Researcher: The target is the phosphohistidine phosphatase SixA from a candidate division Zixibacteria bacterium.

Target sequence: MRFYIVRHAQAKSKEEDPERPLTEIGRQEIKQTGSLAAEREMKNVTKIFHSGKARAKETAELLAEHTNPDIKPEEAQGLQPKDDPKHWVDRLKNGEFAGDVAVVGHLPHVARLATHLLCKNADEDFFDPHGASIFCLEQDEDKKWLLKWMITPETT

Starting binder: MDLIEELEELFEELEKKVSGEEGSPEYIELLEEAYNEIVDAYNSGNPEQYSAFEAIIDVMLAFKGNEEIRELALRIIKVIEKIENEVFRRRRR

Backbone model:
């Protein structure tokens, strides 16, 4: 099983737009990383979840368009910037999903979630992904999570 | 600086710091294998099957009290990301 962790793409500041939609740069970056991820088997993704914030929802919609357009992204609990990563760790441990899944969220949560799955130590911040970055985690036969690859936008 | 040159410098620095730690020989071997694997993938144009992330994470966990090791490891992870993206883009051309 693969689990994809995505940081939302670059968004406008609150001063530019209170709803903080994606910038044009952010849209192009997620299209780029999404297309690359599709070629690395992310076209097999079966569900895409997001936090419900405009920037995460828009990122998820563009991601779906470039990986598996048949998917309509869904809002899910536990993906807010300050949420406890244990929520998604537990959903994955319980074998809730039959296929590959993606979540679109925010720093610091996406980095903490990756660390919890890979390292079993929540106090370590190993990752600082740029917007539109995609982490591919894969679970082995012993139920251990491995970092298979990560993709960042070309501009970084 | 060339991505492979940057990777080499970071691995040399990381191995130097790790060699000062107890139990280091096992991890030095892991790091050398990881470096060679990345360079081979880069030269062959095959972006698959990087176990190098596992090696770097194992080193960070084994020596988590050493901030210099942690910082070098994180910089290496970032360079590996760039190398993977470069290798992948070359295959598309």

Modeller: All structures and binding changes here are computed, and none has been confirmed by measurement.

Researcher: The first design changes the binder's F to I at position 53, K to Y at 64, K to T at 82 and F to D at 88. What do the old residues touch?

Modeller: F53 rests on target L147, F88 lies against E39 and R40, K64 grazes E124, and K82 has no consistent partner. The set is predicted to be harmful, and no reliable bound structure emerges. Losing both aromatic rings may matter, but the changes can't be separated.

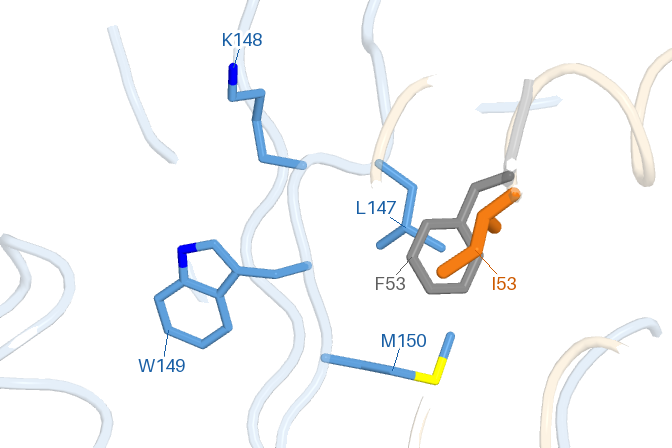
F to I at 53 near target L147, K148, W149 and M150, overlaid on the earlier pose, with the old side chain gray, the new orange and the target blue. In every panel, a dashed line is a polar contact in that particular model; the text follows the consensus of the predictions, so the two can differ.

Researcher: What about E to Q at 54, L to V at 61, R to E at 70 and E to P at 84?

Modeller: L61 contacts target C119 and F126, while E84 bonds with R40 and leans on W149. E54 brushes L146, and R70 brushes D125 and F126. Predicted affinity is about unchanged. The binder repositions, with positions 61, 70 and 84 losing contact. Its Q54 and Y50 settle on target L146 and L147, perhaps compensating.

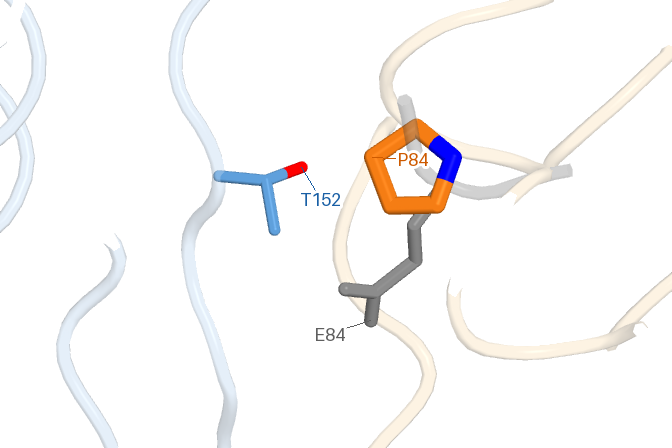
E to P at 84 near target T152, with the old binder overlaid on the new pose.

Researcher: And F to T at 53, L to I at 61, E to R at 84 and R to Y at 89?

Modeller: The first three have the contacts just described, and R89 forms a salt bridge with target E154. The combination is predicted to be harmless, so the starting binder stays. In an altered pose, I61 and R84 make little contact, but T53 reaches target F127 and L147. Y89 lies against Q32, L36 and E154 and hydrogen-bonds to the target backbone. Gains may balance losses.

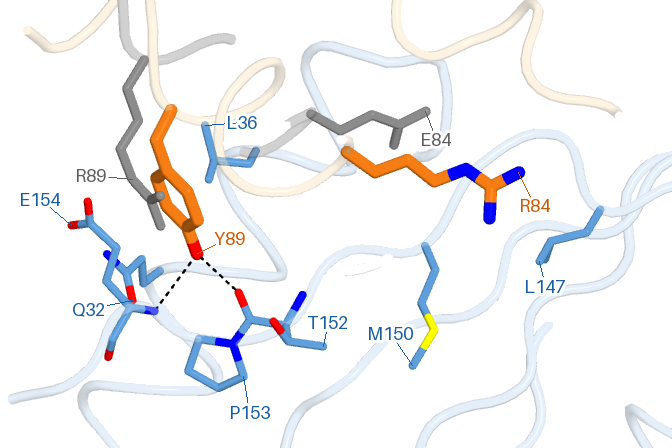
R to Y at 89 and E to R at 84, with target Q32, L36, L147, M150, T152 and E154.

Researcher: R to K at position 92?

Modeller: R92 lies against target E39 in a salt bridge. Predicted affinity stays about level. Lysine keeps the bridge, so either positive side chain seems to serve.

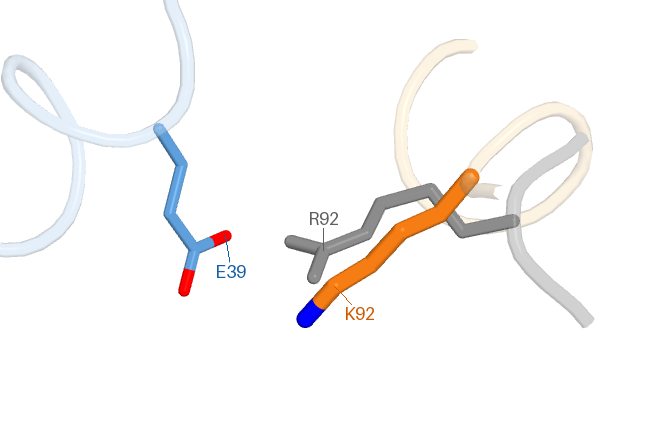
R to K at 92 beside target E39, with the old binder overlaid on the new pose.

Researcher: E to N at position 84?

Modeller: E84, on helix 4, touches target W149 and holds R40 through a salt bridge and a backbone hydrogen bond. The change is predicted to be helpful, and this becomes the current lead. N84 only skims R40, but binder F53 gains target K148 and W149. The shorter, neutral side chain may let that ring settle closer, outweighing the lost bridge.

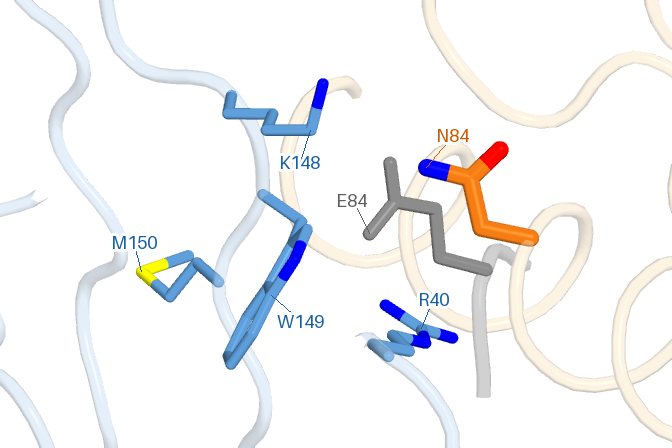
E to N at 84, with target R40, K148, W149 and M150.

Researcher: Building on that, E to F at position 81?

Modeller: E81 rests against target M150 and I151. Predicted affinity is lower, so the change is dropped. F81 reaches L147 and M150, but the binder moves and its F53 loses target K148 and W149. Although the patch is hydrophobic, a ring is probably too bulky here.

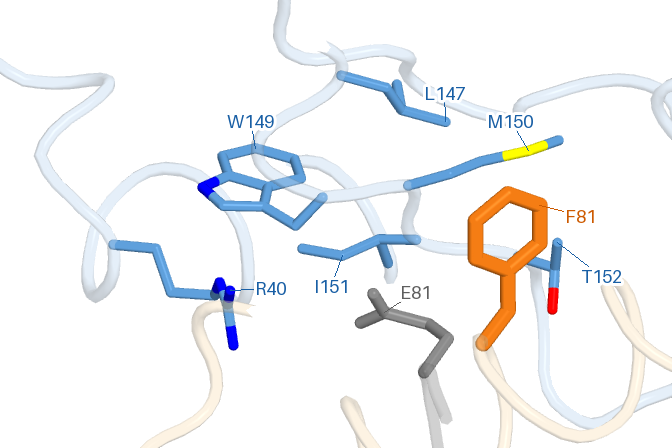
E to F at 81, with target L147, W149, M150 and I151.

Researcher: How about E to N at 54, L to D at 61, L to F at 74 and E to A at 81?

Modeller: In the current lead, E54 pairs with target K144, L61 touches F126, L74 touches F126 and F127, and E81 sits on M150 and I151. Predicted affinity is much higher, and all four changes carry forward.

N54 lies on target L146 and hydrogen-bonds to the L147 backbone. D61 sits against C119 and K120, bonding to the K120 backbone. F74 covers F127 and D128, and A81 keeps M150. Binder N84 also gains a hydrogen bond to target R40, while Y50 loses its bonds. Short polar side chains meeting exposed backbone may help, though this design alone can't assign credit.

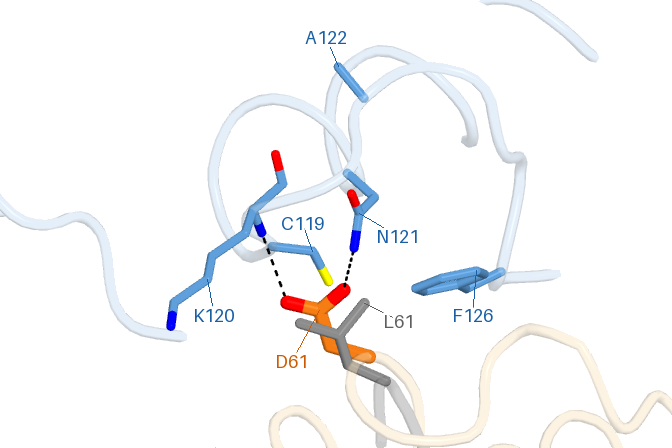
L to D at 61, with target C119, K120, N121, A122 and F126.

Researcher: F to R at position 74?

Modeller: F74 lies over target F127 and D128. This is predicted to be harmful, and phenylalanine stays. R74 turns to F126 and bonds to its backbone, but the binder shifts. Its K64 and R70 come off target F126, and its I77 leaves M150. A flexible, charged side chain probably fits this aromatic patch less well than a ring.

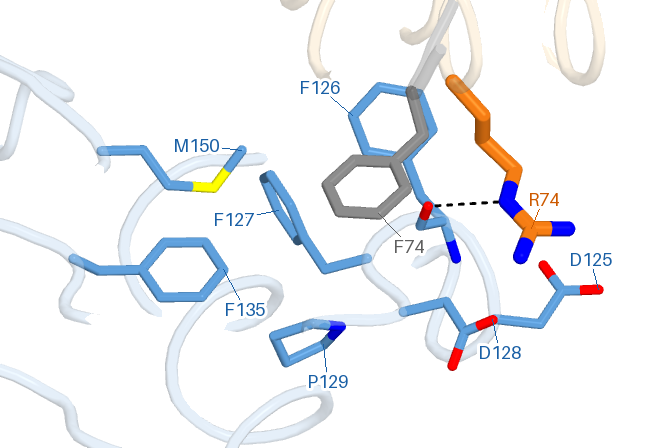
F to R at 74, with target F126, F127, D128 and M150.

Researcher: A to K at position 41?

Modeller: A41, on helix 2, has no lasting contact with the target. The change is predicted to be helpful and joins the current lead. K41 has no partner either. Binder N85 gains a hydrogen bond to the backbone of target M150, but the contacts don't explain how lysine would cause that.

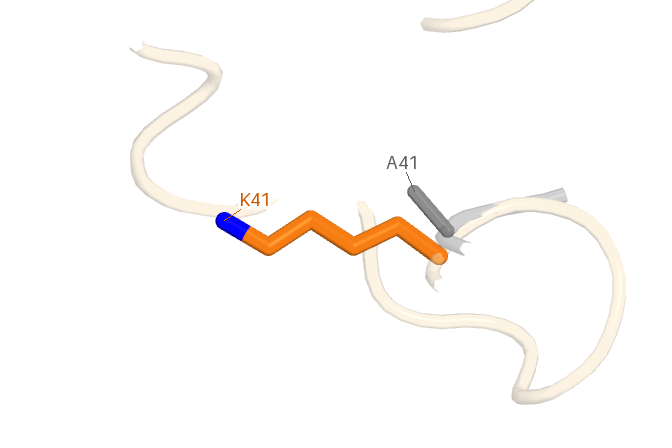
A to K at 41, with no target residue close enough to draw.

Researcher: Then F to R at 53, R to V at 70, F to N at 74 and R to K at 89?

Modeller: F53 spans target L147, K148 and W149, and F74 covers F127 and D128. R70 pairs with E124 and leans on F126, while R89 just reaches L36. Predicted affinity is far lower, with no trustworthy bound arrangement. Replacing both rings with polar side chains is a plausible cause, though the lost salt bridge could contribute.

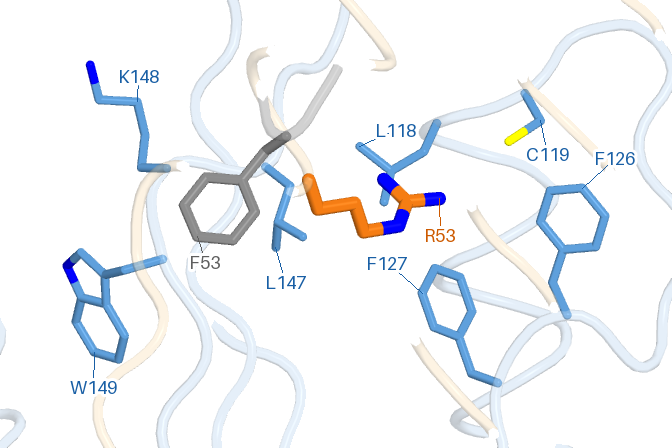
F to R at 53, with target L118, F127, L147, K148 and W149.

Researcher: E to R at 8, E to D at 37, D to Q at 61 and F to L at 74?

Modeller: E8 and E37 have no regular target partners. D61 bonds to the backbone of target K120 and N121, and F74 covers F127 and D128. The set is predicted to be very harmful. Q61 keeps the K120 bond but loses N121, L74 trades D128 for F126, and binder K78 leaves target M150. Positions 61 and 74 are the likelier causes, since the other two still sit outside the interface.

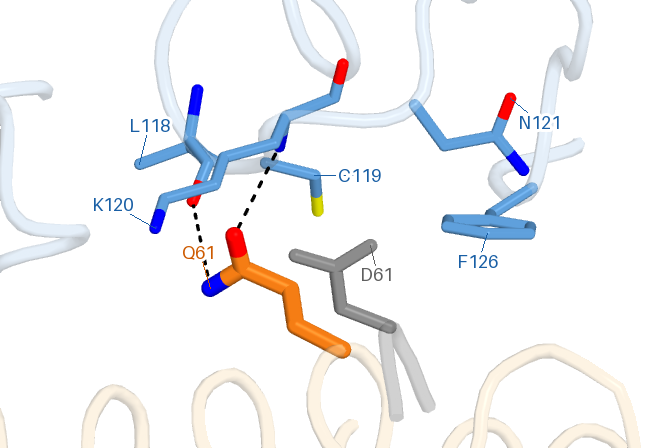
D to Q at 61, with target C119, K120, N121 and F126.

Researcher: D to E at 58, K to Y at 64, F to L at 74 and A to D at 81?

Modeller: D58 has no stable partner, K64 touches target N121 and F126, F74 covers F127 and D128, and A81 sits on M150. Predicted affinity is much lower. Y64 adds target A122 and D81 bonds to T152, but L74 touches only F126. Binder F53 loses target K148 and W149, and M60 loses F127. The new contacts seem unable to replace that packing, though no single change can be blamed.

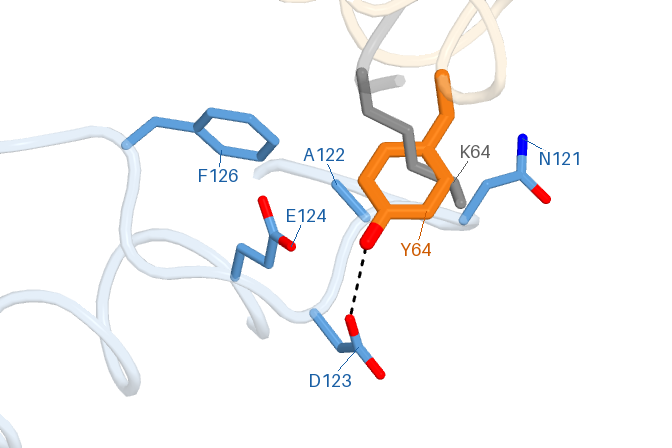
K to Y at 64, with target N121, A122, E124 and F126.

Researcher: M to A at position 60?

Modeller: M60 contacts target F126 and F127. Trimming it is predicted to be harmless, with no clear gain, so methionine stays. A60 still touches F126. Binder K64 leaves that ring, but I57 and I77 move onto it, which may make up for the smaller side chain.

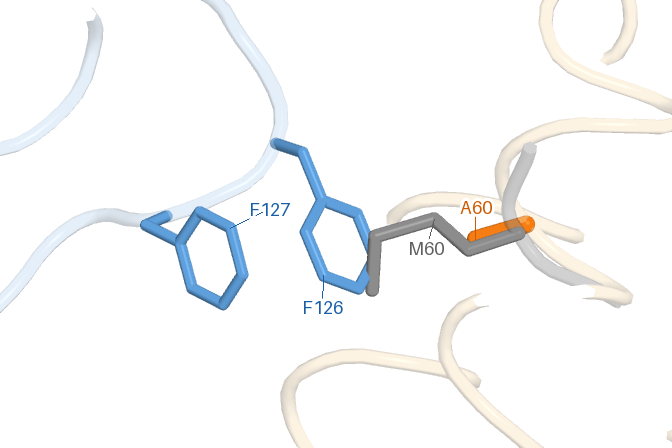
M to A at 60, with target F126 and F127.

Researcher: What about D back to L at position 61?

Modeller: D61 nestles against target C119 and K120 and bonds to the K120 and N121 backbone. The reversal is predicted to be very harmful. L61 touches C119 and F126 but cannot make those bonds. The binder slides, its I57 losing target L147 and its M60 losing F127. This isolates position 61 and suggests that aspartate anchors the binder by accepting hydrogen bonds from the loop's backbone.

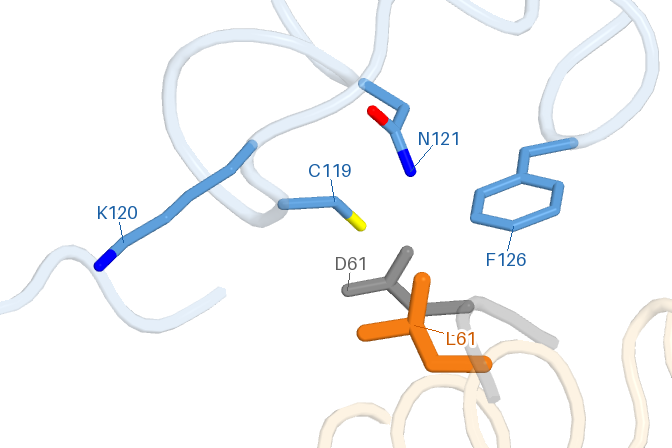
D to L at 61, with target C119, K120, N121 and F126.

Researcher: And D to S at 61, K to M at 64, I to V at 77 and N to T at 85?

Modeller: D61 holds that loop, K64 touches target N121 and F126, and I77 touches M150. N85 rests on L36 and bonds to R40, T155 and the M150 backbone. Predicted affinity is lower. In a displaced pose, S61 only grazes target C119 and F126, M64 contacts N121 and E124, V77 moves to F127, and T85 bonds to the T152 backbone instead. The hydrogen bonds lost at 61 and 85 probably matter, though neither change is isolated here.

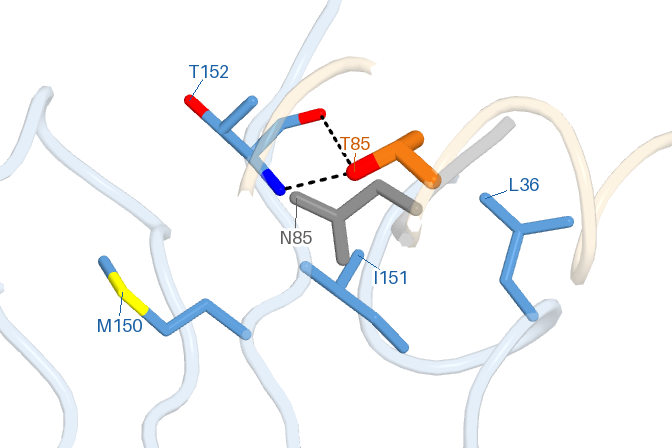
N to T at 85, with target L36, M150, I151 and T152 and the old binder overlaid on the new pose.

Researcher: Which design is best overall?

Modeller: The one carrying K41, N54, D61, F74, A81 and N84. Its predicted affinity is far higher than the starting binder's, and its interface is modelled with confidence.

Final binder: MDLIEELEELFEELEKKVSGEEGSPEYIELLEEAYNEIVDKYNSGNPEQYSAFNAIIDVMDAFKGNEEIRELAFRIIKVIAKINNEVFRRRRR

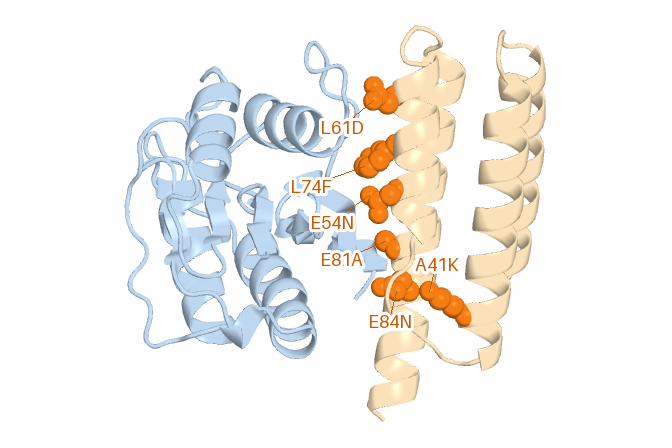
The final complex, with the target pale blue, the binder pale orange and side chains that differ from the start as orange spheres.

Researcher: So what does this target want from a binder?

Modeller: The predictions favor hydrophobic packing from helices 3 and 4, held in place by short polar side chains. The clearest preference is aspartate at 61, facing the backbone of target K120 and N121. They also favor a ring at 74 over target F127, a small residue at 81 against M150, and asparagine at 84 near R40. Lysine at 41 is favored for unclear reasons.

With less direct evidence, they support keeping binder F53 on target L147 to W149, N54 at the L147 backbone, N85 between R40 and M150, and F88 against L36, E39 and R40. Position 60 tolerates alanine, and 92 accepts lysine.

They argue against leucine at 61 in this interface, arginine at 74, a bulky ring at 81, and new contacts that come at the cost of the packing around binder F53.